# Antibody side chains at the surface of a plasmid stabilization protein

Our target is a bacterial plasmid stabilization protein: MEIFQTADFTKQLRKFPKDSLRLYMVQEKRFRENLRDPRLHMKKLQGLDGVYSFRVTRLYRVLFYFQSSDAVVFFAIGHRKDVYR

Our starting binder is an antibody Fv: VH: QITLKESGPTLVKPTQTLTLTCTVSGFSLTTNLVNWIRQPPGKALEWLGVIILYNVKIYNAAFMSRLTITKDNSKNQVVLTMNNMDPVDTATYYCARVDLDSDISDLDYWGQGTLVTVSS VL: DIQMTQSPSSLSASVGDRVTITCKASQDVSISVAWYQQKPGKAPKLLIYDASKRATGVPDRFSGSGYGTDFTFTISSLQPEDIATYFCQQRSNMYRTFGQGTKLEIK

Folding the sequences together gives this model.
């Protein structure tokens, strides 16, 4: 599984709290190895078919979509209350 | 009253760039997605693309090399740009919306369409 | 790429007839299918979404059904104002794909 990140995603990630950034790296590795890993808590977004989320912490989410069967694009990371805006 | 209206040139020469503007009223571009669709005369509808959350652009693969969609929420405008026009691109161009706050995830309001002819 | 194959390509029927149009998706799209009506010279109008739900203000004679790859659109009693071309559309993967259309005429 190829992971691509948008420029905006990278900018948001750099502003992420340091402890949460470490946990993001753990979750990214899990995603690369097996995107069906239950520790990701992957969910499909209501009302926007083809957009998914996975958990970094209880409070933070990554939004992504499948560019192809072998590639995903991470386009947002943020607090669960804000990231779906 | 919800409206969408396509505007721009109706005649374009081959190799030129087409720019169409969809001007919307009665809804916000922050909670609504504007899609572009075209229909060659007497033929099927072809979906071109959409701009979604975080300015992410999703394009039909057949057009992605020459297609750009942008939006300006403050002007209520979504702009389609298509490079290197060819006579086969002659079609009626539509903009249509999806309301993210609705249970309906399909194109419930359409503009009237604008016919663009590509001819020397 | 998900293709939508619509049948028939054209159809003639009398007022009061039951009309059925089908769409087949090239892969599983669950219920993510809509049906549109397009009258000559006009933009399409959404009639059915999520395979079976009528959009606001759509008369009861219009209905849809299906799941997965096989979808059906029905007009229970054809009216003169139903002369149009009808399109199915899928949206299961962020991309939208339309069927080639069914042109409906009244005898």
């Amino acid at each position: 599984m190829e992971i691509f990140q948008t420029a905006d995603f990278t900018k948001q990630l750099r502003k992420f709290p340091k402890d949460s950034l470490r946990l993001y790296m753990v979750q990214e590795k899990r995603f690369r190895e097996n995107l069906r890993d239950p520790r990701l808590h992957m969910k499909k977004l209501q009302g926007l078919d083809g957009v998914y989320s996975f958990r970094v912490t209880r409070l933070y989410r990554v939004l992504f979509y499948f560019q192809s069967s072998d590639a995903v694009v991470f386009f947002a990371i943020g607090h669960r209350k804000d990231v779906y805006r | 009253q919800i409206t969408l209206k396509e505007s721009g040139p109706t005649l374009v020469k081959p190799t030129q760039t087409l720019t169409l503007t969809c001007t919307v009223s009665g809804f916000s571009l922050t909670t609504n997605l504007v899609n572009w669709i075209r229909q060659p005369p007497g033929k099927a509808l072809e979906w071109l693309g959409v701009i979604i959350l975080y300015n992410v652009k999703i394009y039909n693969a057949a057009f992605m090399s020459r297609l750009t969609i942008t939006k300006d929420n403050s002007k209520n405008q979504v702009v389609l740009t298509m490079n290197n026009m060819d006579p086969v691109d002659t079609a009626t161009y539509y903009c249509a919306r999806v309301d993210l706050d609705s249970d309906i995830s399909d194109l419930d309001y359409w503009g009237q369409g604008t016919l663009v002819t590509v001819s020397s | 790429d998900i293709q939508m194959t619509q049948s028939p390509s054209s159809l003639s029927a009398s007022v009061g007839d039951r009309v059925t149009i089908t769409c087949k998706a090239s892969q599983d799209v669950s219920i993510s299918v809509a049906w549109y009506q397009q009258k000559p010279g006009k933009a399409p109008k959404l009639l059915i979404y999520d395979a079976s739900k009528r959009a606001t203000g759509v008369p009861d004679r219009f209905s849809g059904s299906g799941y997965g790859t096989d979808f059906t659109f029905t007009i229970s009693s054809l009216q003169p104002e139903d002369i149009a071309t009808y399109f199915c559309q899928q949206r299961s993967n962020m991309y939208r794909t339309f069927g080639q259309g069914t042109k409906l005429e009244i005898k």

Binder residues carry a VH or VL label, and numbering is sequential along each chain. All structures and outcomes here are computed predictions, so experiments might tell a different story.

The site combines strands and loops. Target strand residues Y65, F75 and A76 offer a largely hydrophobic surface to CDR-H2. One target loop presents L48 to VH and the acidic D49 to VL, while V83 lies near the target's C-terminus. We compare each mutant with the baseline, the best design so far.

## Around target D49 and F75

We begin with VL R91K, which leaves predicted binding about the same. Arginine forms a salt bridge with target D49, and lysine keeps it while also resting against that residue. VH S105 gains contact with target G47. Either positive side chain seems to serve, and the baseline keeps arginine.

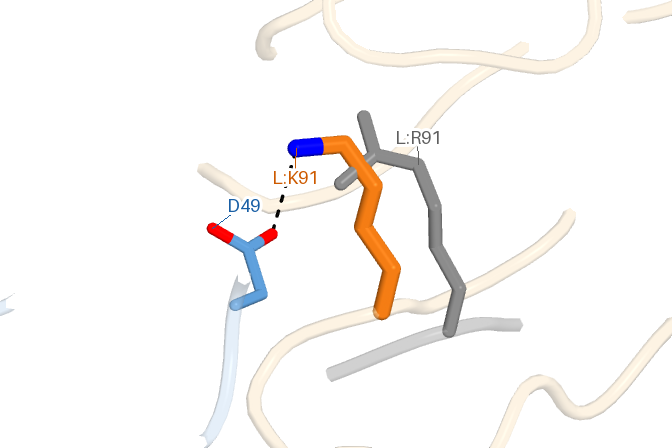
VL R91K beside target D49, with the old side chain gray, the new one orange and the target blue. Throughout, dashed lines are the polar contacts of just the one model drawn; only those that persist from model to model count as bonds in the text.

VH Y54H ranks about level with the baseline. Tyrosine lies against target F75, A76 and V83 and hydrogen-bonds to the V83 backbone. Histidine, another flat ring with a polar edge, does likewise. Nearby contacts shift without a net benefit, so tyrosine stays.

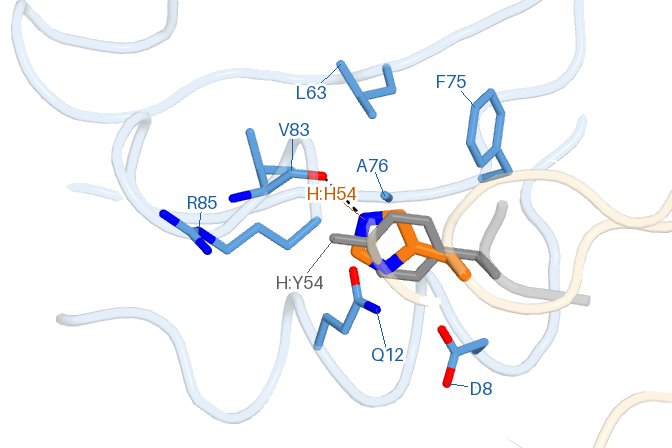
VH Y54H among target residues including F75, A76 and V83.

With VH S105E, computed binding goes down sharply. Serine only grazes target G47, and the mutant has no reliable placement to inspect. Perhaps a longer, negative side chain fits badly beside a loop that already carries target D49.

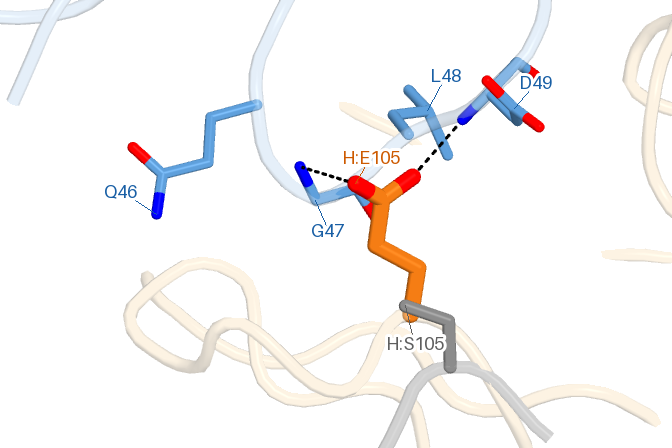
VH S105E beside target Q46, G47, L48 and D49.

VL R91N is a far poorer predicted binder. Its complex is uncertain, but short, neutral asparagine cannot reproduce the salt bridge to target D49. Since lysine is tolerated, positive charge with enough reach is probably what matters.

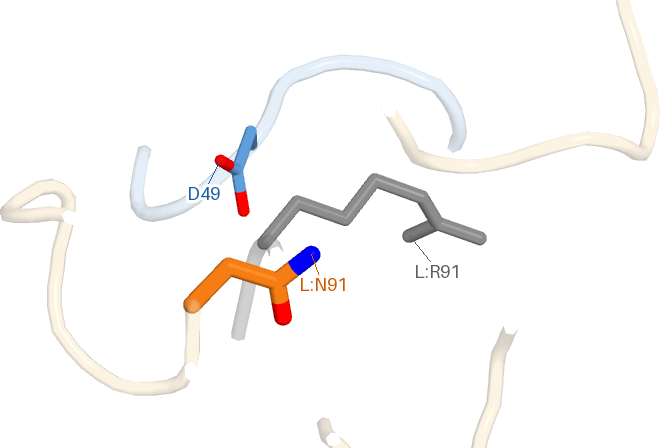
VL R91N with target D49.

The pair VH Y54R/VL V29K ranks far lower. It replaces the tyrosine on target F75 and a valine with no stable target contact, and no dependable pose emerges. Lysine might disturb the fold of CDR-L1, but we cannot separate the two mutations.

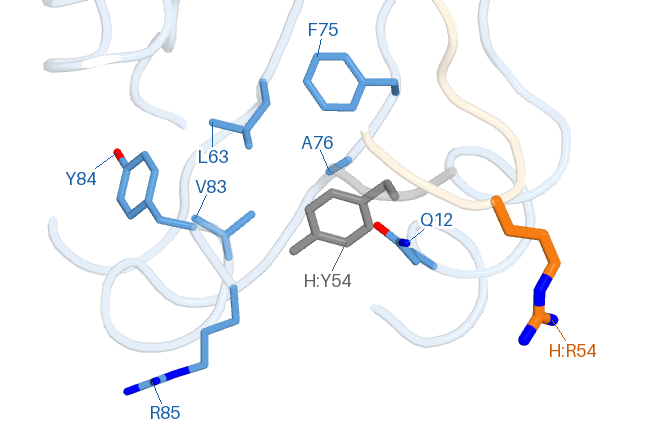
VH Y54R laid onto the baseline pose, near target F75, A76 and V83.

For VH Y54I, predicted binding is much weaker, and the docking is unresolved. Isoleucine is hydrophobic, but it branches close to the backbone and cannot offer a side-chain hydrogen bond to target V83. Hydrophobicity alone appears insufficient here.

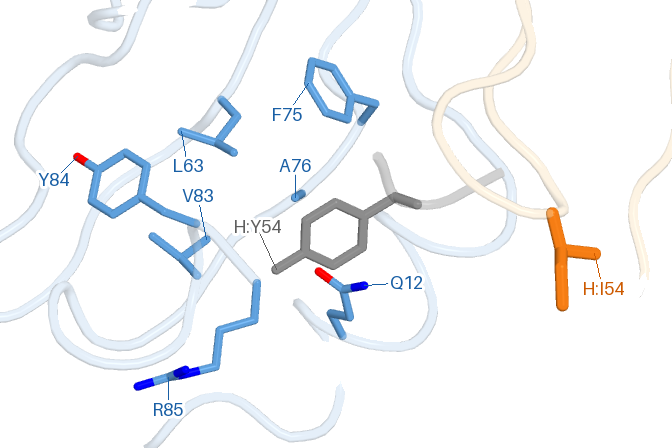
VH Y54I superimposed on the baseline pose, near target F75, A76 and V83.

## Around target Y65

Still on the starting design, VL M94S is expected to be a weaker binder. Methionine reaches target G50, V51 and Y65. We have no trustworthy pose for serine, but it is plausibly too short to span that gap.

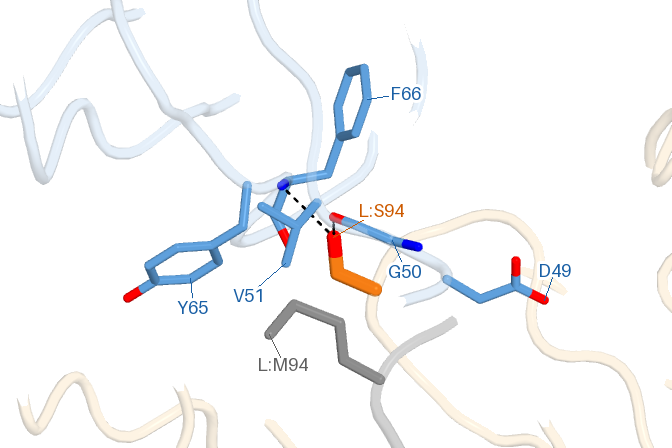
VL M94S near target G50, V51 and Y65.

VH I58F makes predicted binding stronger. Both side chains touch target Y65, but phenylalanine offers a broader, aromatic surface that may suit the tyrosine ring better. The neighbours adjust too: VH L33 meets target L48, VL N93 meets target G50, and VL M94 trades target G50 and Y65 for L48. We carry VH I58F forward in the baseline.

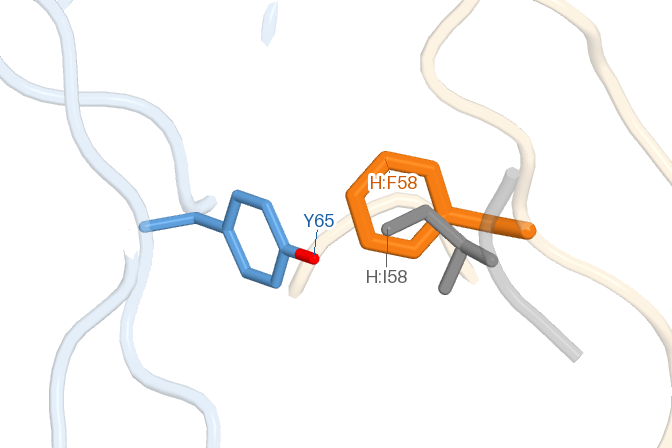
VH I58F beside target Y65.

Nearby, VH V56S ranks far lower. Valine sits against target Y65 and F75, whereas the serine mutant cannot be placed with confidence. A small hydroxyl group is probably a poor substitute for nonpolar packing against those rings.

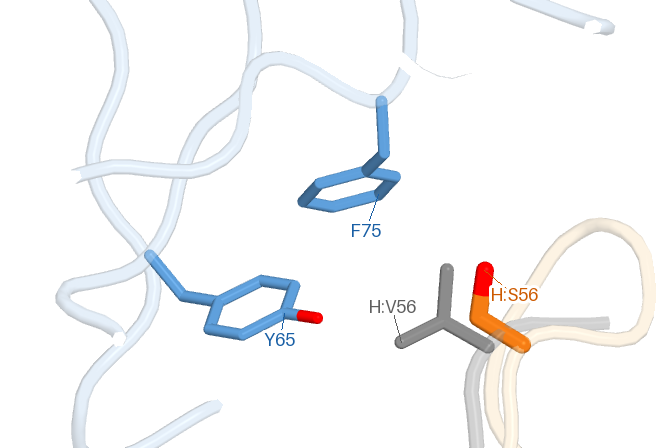
VH V56S laid onto the baseline pose, with target Y65 and F75.

## The target's L48 loop and C-terminus

VH T30E/L100Y leaves computed binding essentially unchanged. Where threonine hardly reaches target R85, glutamate forms a salt bridge. Tyrosine keeps leucine's contacts with target G47 and L48, adding packing and a hydrogen bond to the backbone at target Y84. Meanwhile VH I52 loses target L48. That loss, or the cost of removing water from polar groups, may offset the gains. Neither mutation is kept.

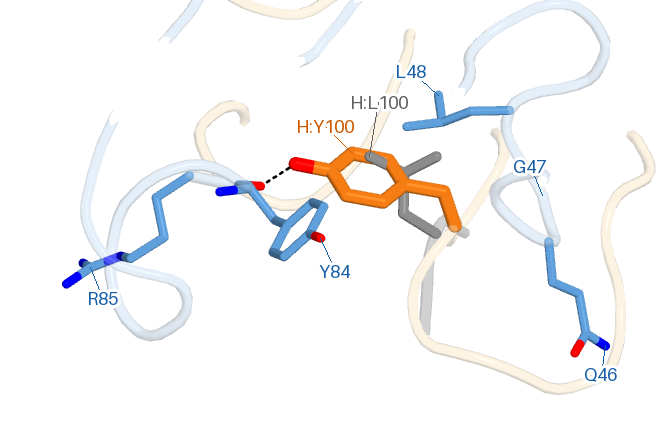
VH L100Y with target G47, L48 and Y84.

With VL S32E, predicted binding is weaker. Serine just brushes target D49, and glutamate puts a negative charge close to that aspartate. Repulsion is the likely cost in this arrangement, and the baseline stands.

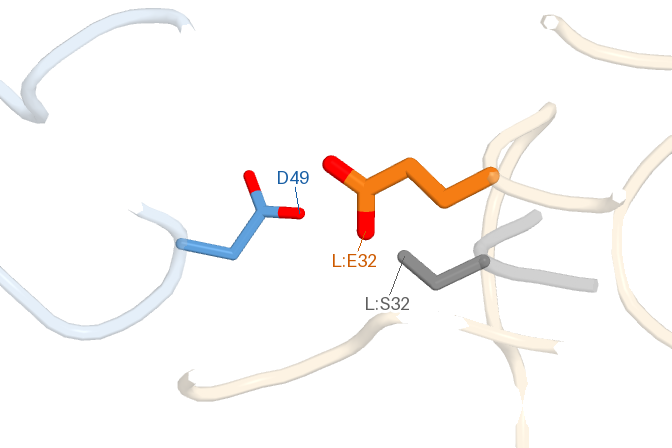
VL S32E beside target D49.

VH L53N/V98W is a much poorer predicted binder. In the current baseline, the leucine rests on target Y84 and the valine skims target G47. The mutant yields no convincing complex. Lost hydrophobic packing, crowding by tryptophan, or both could be responsible.

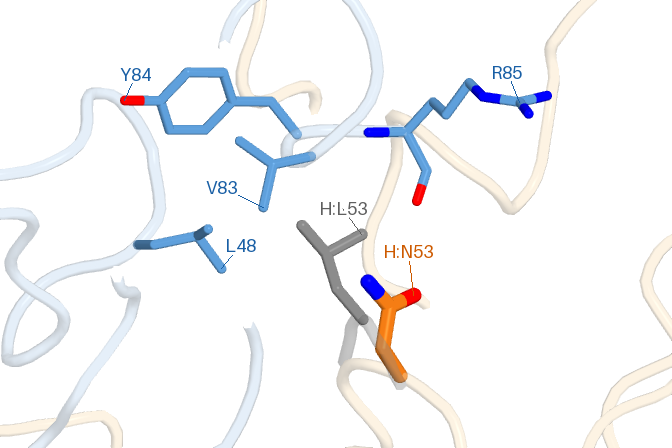
VH L53N overlaid on the baseline pose, near target L48, V83, Y84 and R85.

Computed binding goes down steeply for VH T30L/I52Y. The threonine lies at the fringe of target R85, and the isoleucine packs against target L48. Tyrosine may be too large for that spot, although with paired mutations and an uncertain pose this remains a guess.

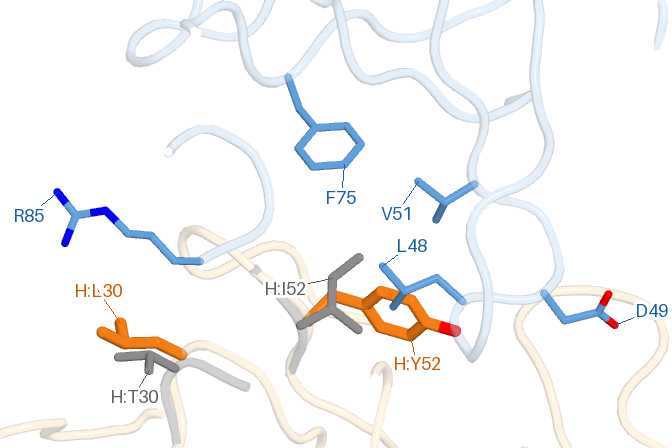
VH T30L/I52Y laid onto the baseline pose, near target L48, V51, F75 and R85.

VH L33V ranks higher. Valine keeps leucine's contact with target L48, while VL N93 loses its contact with target G50. The contacts do not explain the gain, though a shorter side chain might ease the fit. The baseline now carries VH L33V/I58F.

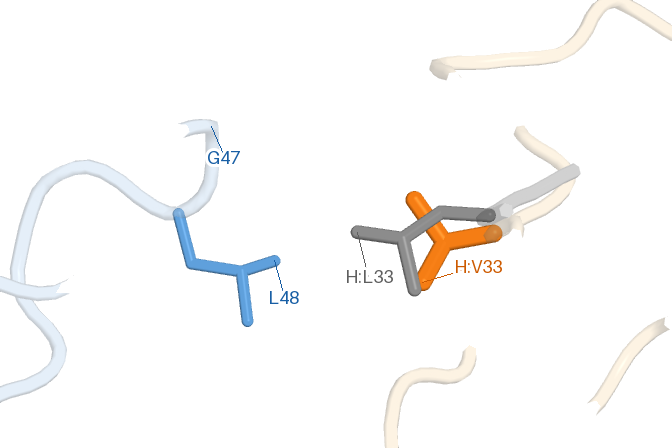
VH L33V beside target G47 and L48.

## Across CDR-L1, CDR-L3 and CDR-H2

VL S32E/M94Q is expected to be a stronger binder. In place of serine's glancing contact with target D49, glutamate now forms a salt bridge with target K44. Glutamine gives up methionine's contacts with target L48, D49 and V51, including a backbone hydrogen bond to D49, and bonds to the backbone of target F66.

The change spreads further. VL R96 takes over from VL R91 in the salt bridge to target D49. Backbone hydrogen bonds join VH D103 to target Q46 and VL S92 to target K44, while VH V33 leaves target L48. Recall that VL S32E alone ranks lower on an earlier baseline, so the value of this charge seems to depend on its surroundings. Both mutations join the baseline, and the credit goes to the pair.

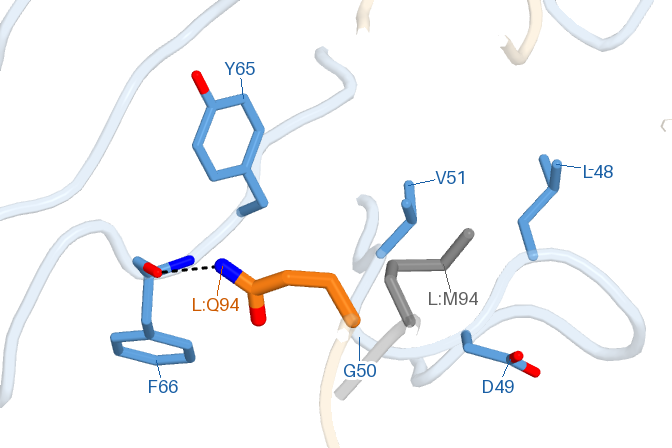
VL M94Q near target D49, V51, Y65 and F66.

Now take VH Y54R on its own: predicted binding is about the same. Arginine preserves tyrosine's packing on target F75 and A76 and its hydrogen bond to the V83 backbone. It loses the V83 packing but adds a salt bridge to target D8 and a hydrogen bond to the backbone of target R85. VH L53 also gains target L48 and F75.

Arginine's flat, polar tip apparently stands in for a ring. This casts suspicion on VL V29K in the earlier pair, though the baseline has changed since. We keep tyrosine.

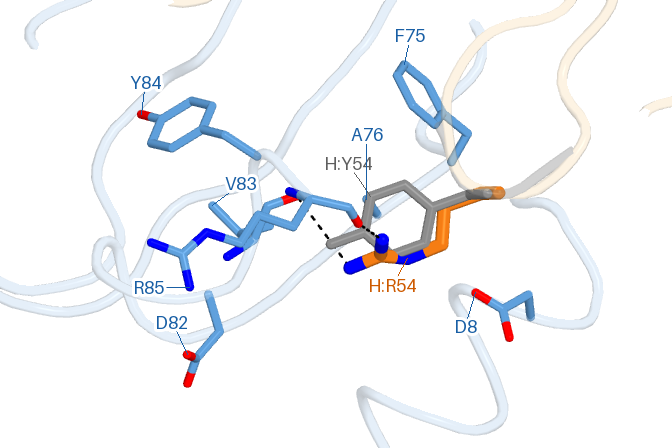
VH Y54R with target D8, F75, A76, V83 and R85.

VH F58L/VL S92K ranks far lower. Phenylalanine covers target V51 and Y65, and serine makes a backbone hydrogen bond with target K44. The mutant's binding geometry is unclear. Leucine may cover too little surface, or lysine may be repelled by target K44, and neither mutation is retained.

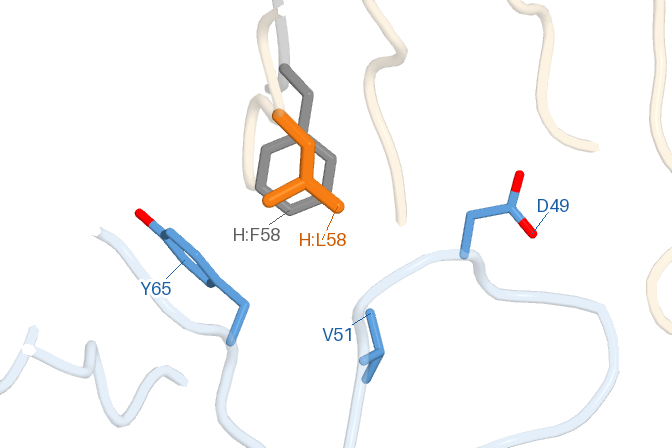
VH F58L near target D49, V51 and Y65.

## What the target asks of a binder

The best design carries VH L33V/I58F and VL S32E/M94Q. It ranks far higher than the start, and its interface is predicted with confidence.

Here is its sequence: VH: QITLKESGPTLVKPTQTLTLTCTVSGFSLTTNVVNWIRQPPGKALEWLGVIILYNVKFYNAAFMSRLTITKDNSKNQVVLTMNNMDPVDTATYYCARVDLDSDISDLDYWGQGTLVTVSS VL: DIQMTQSPSSLSASVGDRVTITCKASQDVSIEVAWYQQKPGKAPKLLIYDASKRATGVPDRFSGSGYGTDFTFTISSLQPEDIATYFCQQRSNQYRTFGQGTKLEIK

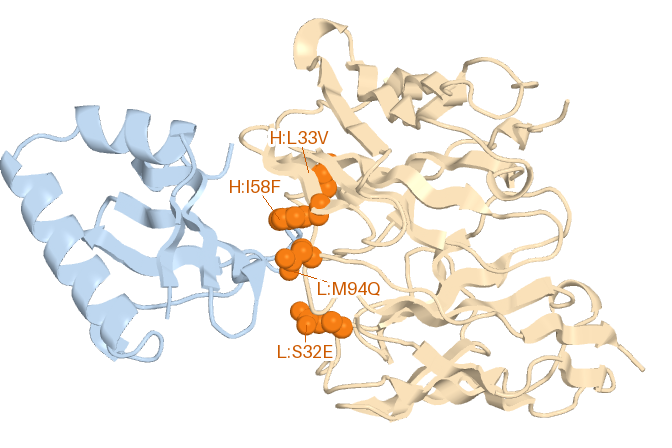
The whole final complex, with the target pale blue, the binder pale orange and the side chains that differ from the start as orange spheres.

Over the target strands, the predictions favor a nonpolar CDR-H2 surface: an aromatic ring at VH 58 against target Y65, and valine at VH 56 against target Y65 and F75. At VH 54, they accept a flat group that both packs and hydrogen-bonds to the target V83 backbone, whether tyrosine, histidine or arginine.

Around target G47 and L48, they favor hydrophobic contact from VH I52, V98 and L100, with compact residues at VH 33 and 105. Target D49 calls for a positive partner, supplied by VL 91 or, in the final design, VL R96. Glutamate at VL 32 and glutamine at VL 94 are favored together, reaching target K44 and the F66 backbone. At the other edge, VH D101 pairs with target R85, though no mutant tests that position.

The predictions argue against serine at VH 56 or VL 94, isoleucine at VH 54, asparagine at VL 91 and glutamate at VH 105. They also discourage an acid near target D49 unless it can reach a positive partner. Extra contacts alone do not ensure stronger predicted binding, so judge each side chain together with its neighbours.